# Side-chain replacements in a minibinder against a histone deacetylase

The target was a histone deacetylase from Actinomycetes.

Target sequence, possibly a single domain: MRVWYAAYGSNLSRHRFLTYLQGGTASGARRTQTGARDPQPPTGDRPVHLPGRLHFGWESVTWGGGIAFYVPGEDPRGVAARAYLLTAEQFLDVAAQEMHREPRGRLDLSRVLAEGYDVAGPGRYETIHRVGTIEDLPVLTFTAEDVDALGSRAPTAPYLRTIAEGLRESHGMSPEAVVDYLRATPVVEEAWSREELLECLGAAV

Starting binder sequence: MTKIKRYAAFFYEFKSYVDKGDKLVDKLFIIMSGKYLINLFKKYPELITTKEDKQAFKDIKKLYKKWKQ

In silico complex, binder last:
């Protein structure tokens, strides 16, 4: 079975995302990824928009700040994401790595496909959502059950640059469009002026 | 199994995994996971109904406090 994995955080960057399949350490990353049981690259790669918004929370050792969490909602184009065509096994192995776990085969997708979401576990990235359809295949993503319980925390420059790289790669967004998109989230707006964020993302070019 | 018991079992499962892995990264991850679980149960206190639920919540808080140090 194949599914579209919609990445909305650092996995927007394709070269970074490939480490979740192949294993290894992305440039600038502190954590080495174990990789998926099937390391083959995605067989599809497309821009997609998800209905809802982003929340930035948690405290990431890798990034030194908040990281992105998808919140389903009414804005049909609220989240710019990158959909990778994977096997269901690859999707679940990617999710396991976000939980700092070894890949596991115990989860199935029947509940998310039938119900539109599945709280598969209580971890930060263990609620799976069906957020659309591409070429008659489901678009899936994972997030927290309740982002308010994660707390709110501003992301750091390296994290935002990684997201920006992916948005330019997939959506062709200008630096100005990326800045306005990211600053739509209050914690980003509070931590980063428009000028500061433009400078941050422009310097990474 | 009640929701809080599943969450407690998940927390203990992570403890076992952490004891085998990269301790710096895994320790902070466990601290944040414990904080997240405690915040969830503070928001949804109606999930703590049985004697077993109350004990599980005490266990989560005790482990979080121990590892936070």
């Amino acid at each position: 079975m194949r599914v579209w994995y919609a990445a909305y955080g650092s996995n927007l960057s394709r070269h970074r995302f490939l480490t979740y399949l192949q294993g290894g350490t992305a440039s600038g990353a502190r954590r080495t990824q174990t990789g998926a049981r099937d390391p083959q690259p995605p067989t599809g790669d497309r821009p997609v928009h998800l209905p809802g918004r982003l929340h930035f929370g948690w405290e990431s050792v890798t990034w030194g700040g908040g990281i992105a969490f998808y919140v389903p909602g009414e804005d049909p184009r609220g989240v710019a994401a990158r959909a990778y065509l994977l096997t269901a096994e690859q999707f679940l192995d990617v999710a396991a790595q976000e939980m700092h776990r070894e890949p596991r085969g115990r989860l199935d997708l029947s509940r998310v496909l039938a119900e539109g979401y599945d709280v598969a576990g209580p971890g930060r990235y263990e609620t799976i959502h069906r957020v659309g359809t591409i070429e008659d295949l489901p678009v899936l993503t994972f997030t927290a059950e309740d982002v308010d319980a994660l707390g709110s925390r501003a992301p750091t420059a390296p994290y935002l640059r990684t997201i920006a790289e992916g948005l330019r790669e997939s959506h062709g967004m200008s630096p100005e469009a990326v800045v306005d998109y990211l600053r739509a989230t209050p914690v980003v707006e509070e931590a980063w002026s428009r000028e500061e964020l433009l400078e941050c993302l422009g310097a990474a070019v | 199994m009640t929701k809080i018991k599943r969450y407690a079992a998940f927390f203990y499962e992570f403890k076992s995994y952490v004891d085998k892995g990269d301790k710096l990264v895994d320790k902070l991850f466990i601290i944040m996971s414990g904080k997240y679980l405690i915040n969830l149960f503070k928001k949804y206190p109606e999930l703590i109904t049985t004697k077993e639920d109350k004990q599980a919540f005490k266990d989560i808080k005790k482990l979080y406090k121990k590892w936070k140090q």

Every structure and binding effect described here was predicted by computation, not measured.

## Round 1: V25A and Y36T

The binder's loop residue Val25 grazed target Val61 and His100. Its Tyr36, in helix 2, lay against target Ala149 and Leu150 and hydrogen-bonded to the backbone of Glu145 and Asp146. The variant was predicted to bind more weakly than the start and had no reliable pose. Threonine probably lacked tyrosine's reach, although V25A may have contributed.

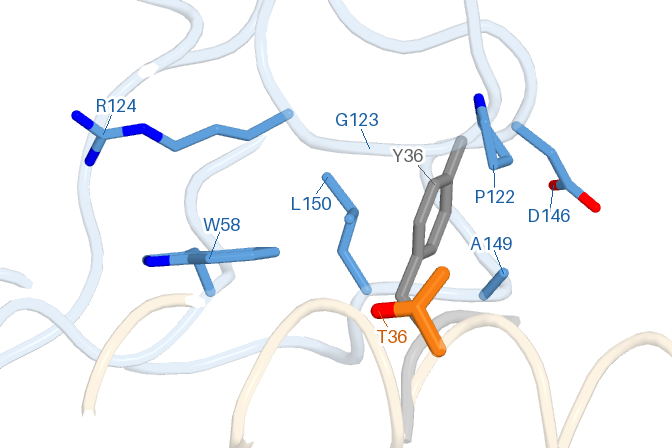
Y36T, with the old side chain gray, the new one orange and target residues, including Asp146, Ala149 and Leu150, blue. Throughout, dashed lines are the polar contacts of just the one model drawn; a bond that most other predictions lack is treated as absent in the text.

## Round 2: F29Y

The binder's Phe29, in helix 2, nestled against target Trp58, Met99, His100 and Arg124. Predicted binding was about the same with tyrosine, so the start remained the working design. Tyr29 hydrogen-bonded to the backbone of target Met99, a gain perhaps offset by contacts lost at binder Phe10 and Tyr17.

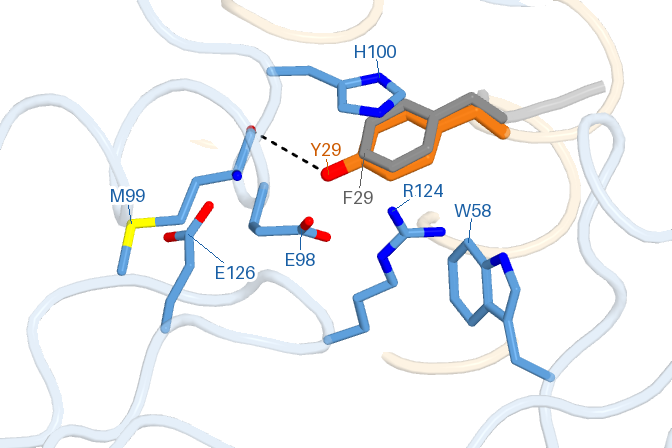
F29Y among target Trp58, Met99, His100 and Arg124.

## Round 3: L40S and K43Y

In binder helix 2, Leu40 touched target Ala149, and Lys43 formed salt bridges with target Asp146 and Asp148. This variant was predicted to bind more weakly and was set aside. Its placement was uncertain, but losing a nonpolar contact, a complementary charge or both could explain the result.

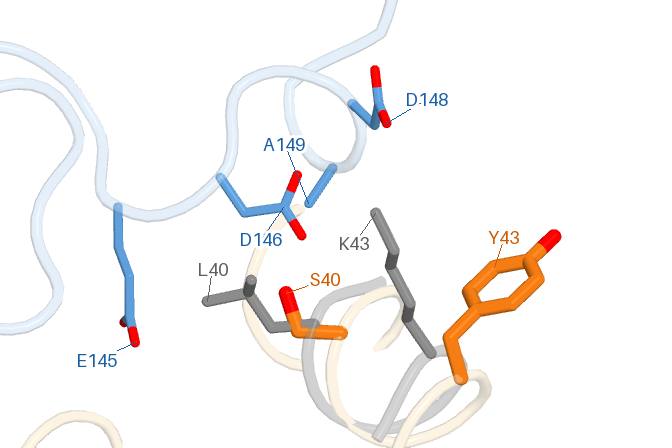
L40S and K43Y overlaid on the earlier pose, near target Asp146, Asp148 and Ala149.

## Round 4: D26N

The binder's loop residue Asp26 had no lasting contact with the target. Removing its charge left predicted binding essentially unchanged, and the replacement was not kept. Asparagine found no partner either. Binder Tyr17 lost its hydrogen bond to target His100, apparently at little cost.

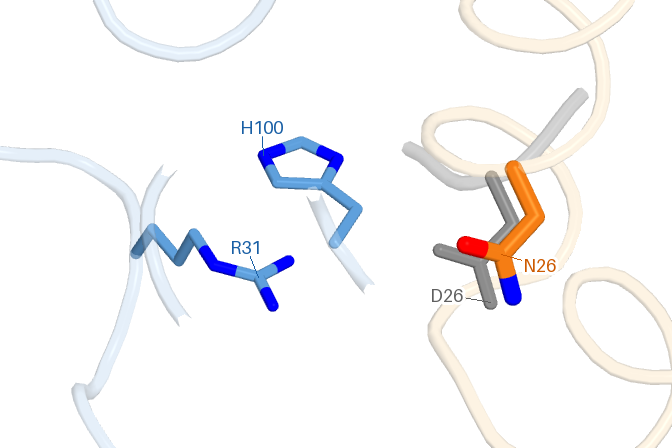
D26N with target Arg31 and His100.

## Round 5: F10Y

In binder helix 1, Phe10 rested against target Met99, Arg101, Pro122 and Gly123. The variant was predicted to bind more tightly and became the working design.

Tyr10 lay against target Arg101, Gly121 and Pro122 and hydrogen-bonded to the backbone of Ala120. Elsewhere, the backbone of binder Leu24 gained a hydrogen bond to target Arg31, while binder Tyr17 lost its bond to target His100. Tyrosine probably suited this target loop because it kept a ring against proline while offering a hydroxyl to exposed backbone.

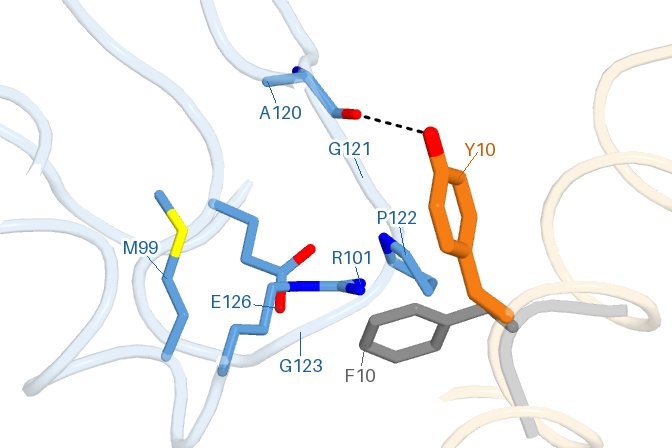
F10Y beside target Arg101, Ala120, Gly121 and Pro122.

## Round 6: K3Y and Y36Q

The binder's Lys3, in helix 1, formed a salt bridge with target Glu145, while its Tyr36 bonded to the backbone there. Replacing both gave a variant predicted to bind far more weakly than the working design. No dependable pose emerged. Tyrosine could not supply lysine's charge, nor glutamine a broad ring, and either loss may have mattered.

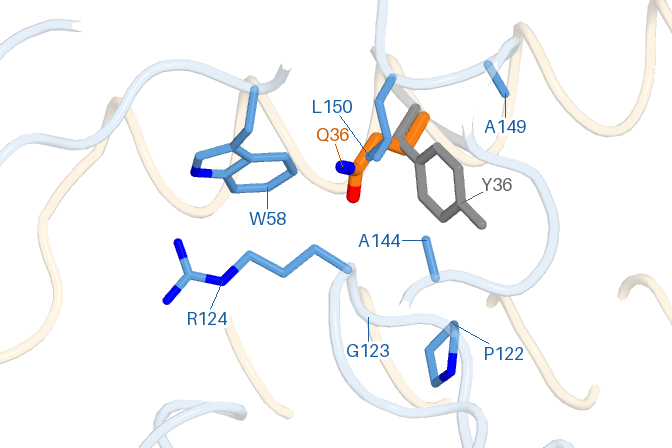
Y36Q overlaid on the earlier pose, near target Pro122, Ala149 and Leu150.

## Round 7: F14D

Phe14, in binder helix 1, made no consistent contact with the target. With aspartate there, the binder was predicted to bind far more weakly and could not be placed reliably. Lost contacts did not explain this. Phe14 may have supported the binder's own fold, where a charged side chain that favors helices poorly would be costly.

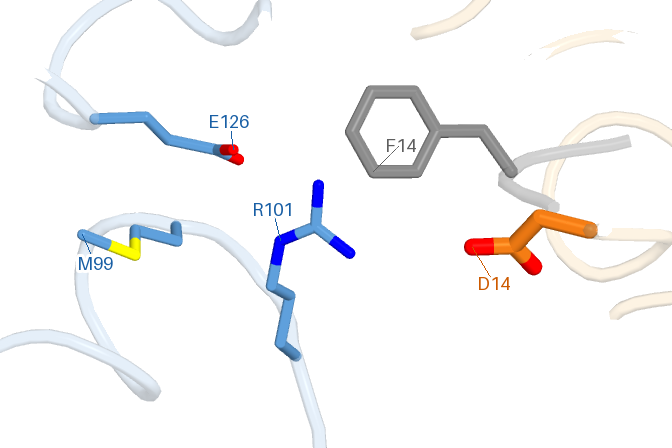
F14D overlaid on the earlier pose, with target Met99, Arg101 and Glu126.

## Round 8: Y7T and K43I

The binder's Tyr7, in helix 1, leaned on target Pro122 and hydrogen-bonded to Glu145. Its Lys43 paired with target Asp146 and Asp148. Predicted binding became much weaker, and the geometry was unresolved. Both replacements removed polar partners for the same acidic stretch, a plausible cause, though their shares could not be separated.

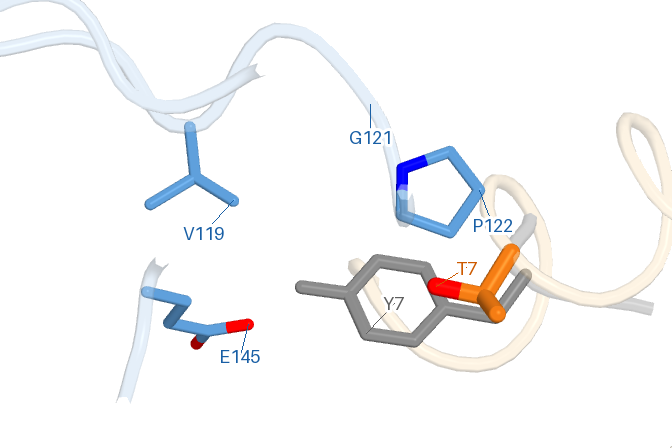
Y7T overlaid on the earlier pose, near target Pro122 and Glu145.

## Round 9: Y10Q and E13Y

Binder Tyr10 contacted the target loop around Pro122, and binder Glu13, a helical turn away, formed a salt bridge with target Arg101. The variant was predicted to bind far more weakly. Without a trustworthy pose, the loss of the ring at position 10 and of the charge at 13 both remained possible reasons.

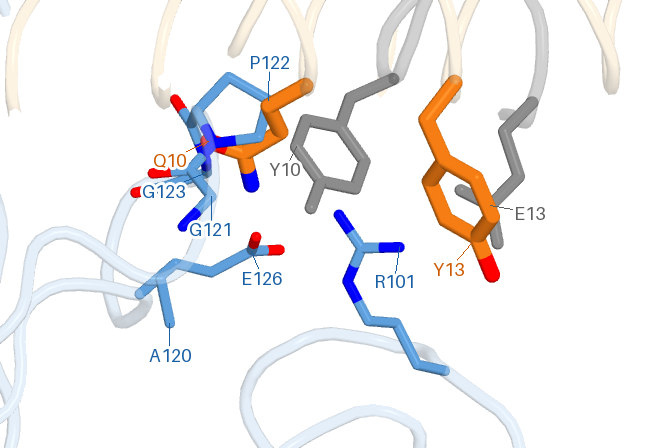
Y10Q and E13Y overlaid on the earlier pose, near target Arg101, Ala120 and Pro122.

## Round 10: K5E and V25I

The binder's Lys5, in helix 1, had no regular target partner, and its Val25 only brushed target His100. Together the replacements made predicted binding far weaker, with no clear bound arrangement. The earlier contacts did not explain so large a change.

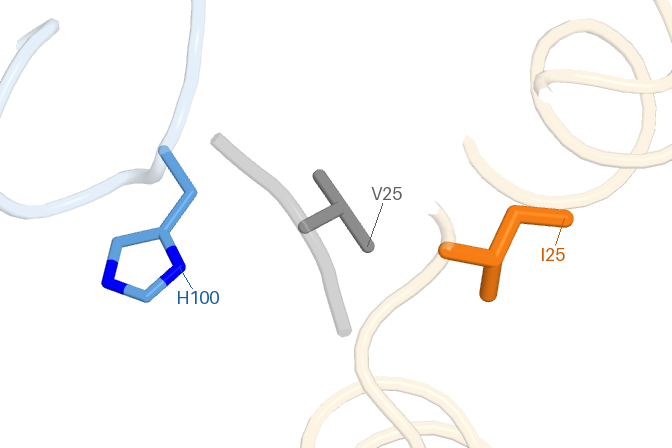
V25I overlaid on the earlier pose, beside target His100.

## Round 11: L28F and Y36R

In binder helix 2, Leu28 touched target Glu59 and Val61, while Tyr36 reached from target Ala149 and Leu150 to the backbone of Glu145 and Asp146. This variant was predicted to bind far more weakly, and its position was uncertain. Phenylalanine may have crowded its site, or flexible arginine may have been a poor substitute for a ring, despite the nearby acids.

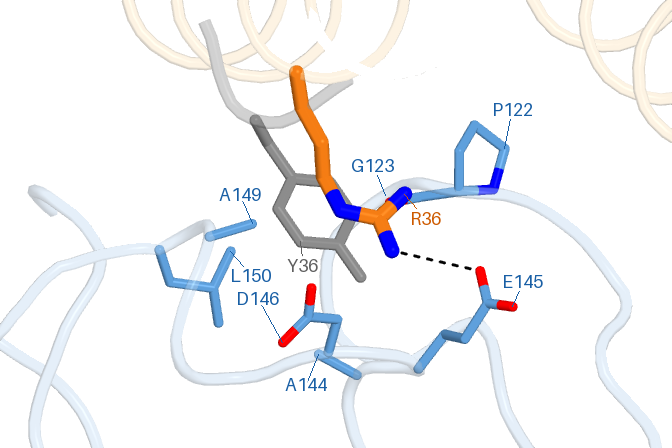
Y36R among target Glu145, Asp146, Ala149 and Leu150.

## Round 12: K3Y and Y7L

The binder's Lys3 and Tyr7 both engaged target Glu145, through a salt bridge and a hydrogen bond respectively. Much weaker binding was predicted after their replacement. New contacts could not be assigned, but removing both the charge and the well-placed hydroxyl may have released this end of helix 1.

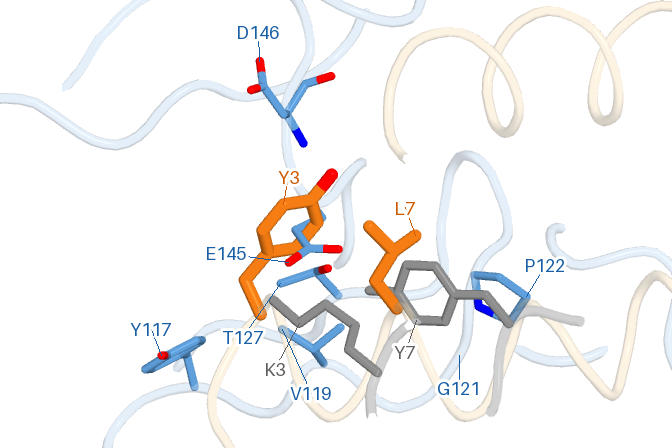
K3Y and Y7L overlaid on the earlier pose, near target Val119, Pro122 and Glu145.

## Round 13: L24N and L40V

The binder's loop residue Leu24 hydrogen-bonded through its backbone to target Arg31 and His100, and its Leu40 sat against target Asp146 and Ala149. The variant was predicted to bind far more weakly and lacked a credible pose. Asparagine retained the backbone groups but might have reshaped the loop, while the shorter valine might have fitted helix 2 less well.

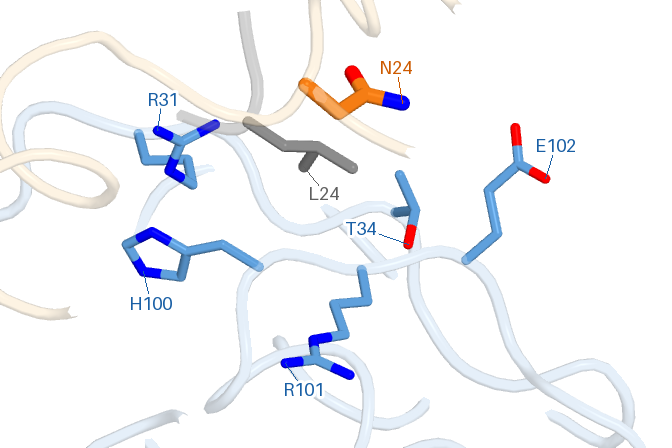
L24N with target Arg31, His100 and Glu102.

## Round 14: L40D

Binder Leu40, in contact with target Asp146 and Ala149, was replaced alone. Predicted binding weakened sharply, leaving the F10Y variant as the working design. No pose was convincing, but aspartate would probably have lost the nonpolar contact and been repelled by target Asp146 and Asp148. The earlier serine and valine variants were also consistent with a preference for leucine.

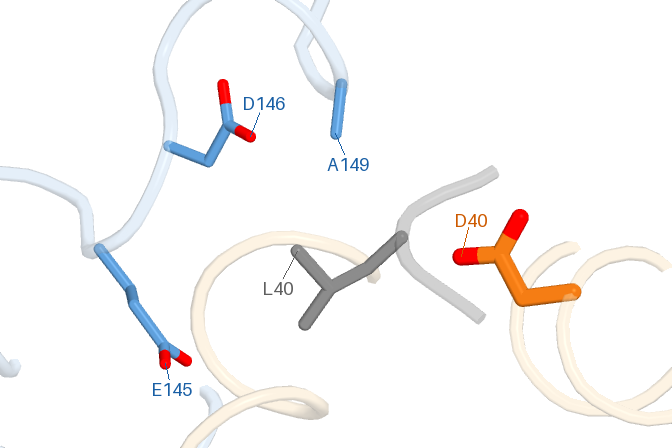
L40D overlaid on the earlier pose, near target Glu145, Asp146 and Ala149.

## Round 15: K5E and Y17R

In binder helix 1, Lys5 had no persistent target contact, and Tyr17 now only skimmed target His100. Predicted to bind more tightly, this variant became the working design.

Arg17 hydrogen-bonded to the backbone of target His100, while binder Glu5 found no partner. Binder Glu13 lost its salt bridge to target Arg101, and binder Leu37 its contact with target Pro122. Arginine's long, hydrogen-donating side chain offered a plausible explanation, but neither replacement was tested alone.

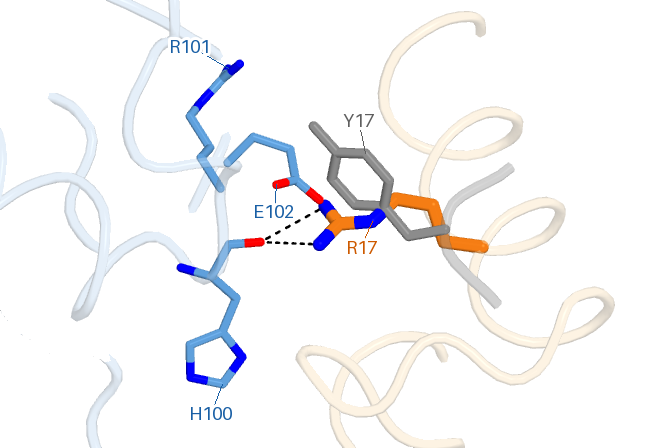
Y17R beside target His100, Arg101 and Glu102.

## Round 16: F14L and V25I

In the working design, binder Phe14 now rested against target His100, which binder Val25 touched lightly. The variant was predicted to bind far more tightly, and both replacements were kept.

Leu14 made no stable target contact, and Ile25 still only grazed target His100, so the contacts did not explain the gain. Both positions stayed hydrophobic, and packing within the binder may have improved. K5E and V25I, unfavorable together in round 10, were now both present, suggesting that their effects depended on the surrounding sequence.

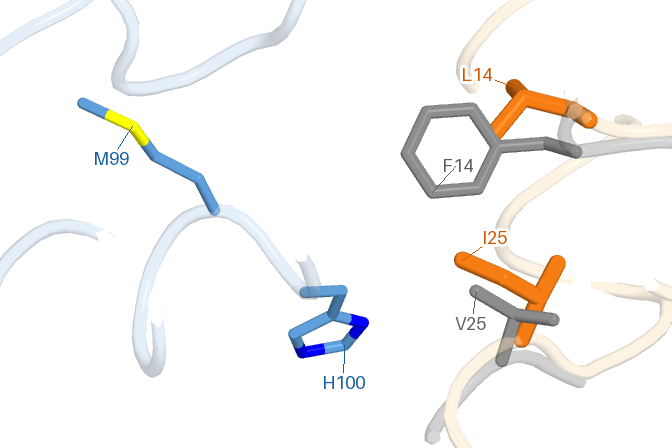
F14L and V25I with target Met99 and His100.

## The resulting design

The best design came from round 16 and carried K5E, F10Y, F14L, Y17R and V25I. It had a confidently modelled interface and was predicted to bind far more tightly than the start.

Final binder sequence: MTKIERYAAYFYELKSRVDKGDKLIDKLFIIMSGKYLINLFKKYPELITTKEDKQAFKDIKKLYKKWKQ

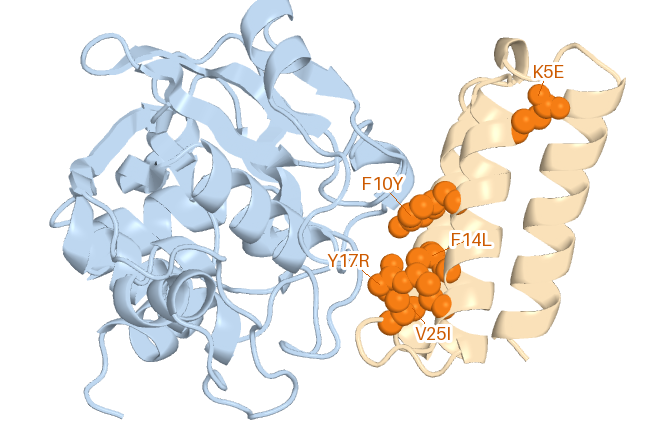
The whole final complex, with the target pale blue, the binder pale orange and side chains differing from the start as orange spheres.

## What the predictions favored against this target

Along the target's acidic stretch of Glu145, Asp146 and Asp148, the predictions favored positive charges and hydrogen-bond donors: binder Lys3, Lys43, Tyr7 and Tyr36. Binder Leu40 supplied nonpolar contact with target Ala149. Much of this evidence came from paired replacements, so individual contributions remained uncertain.

Near target Pro122, tyrosine was preferred to phenylalanine at binder position 10. Around target His100, the best design used Arg17 and the Leu24 backbone for hydrogen bonds. Its hydrophobic Leu28, Phe29 and Met32 covered target Trp58, Glu59 and Val61, and tyrosine was tolerated at position 29.

The predictions argued against aspartate at binder positions 14 and 40, and against variants lacking the rings at 7, 10 or 36 or the lysines at 3 or 43. They favored keeping position 14 hydrophobic, even when it had no lasting contact with the target.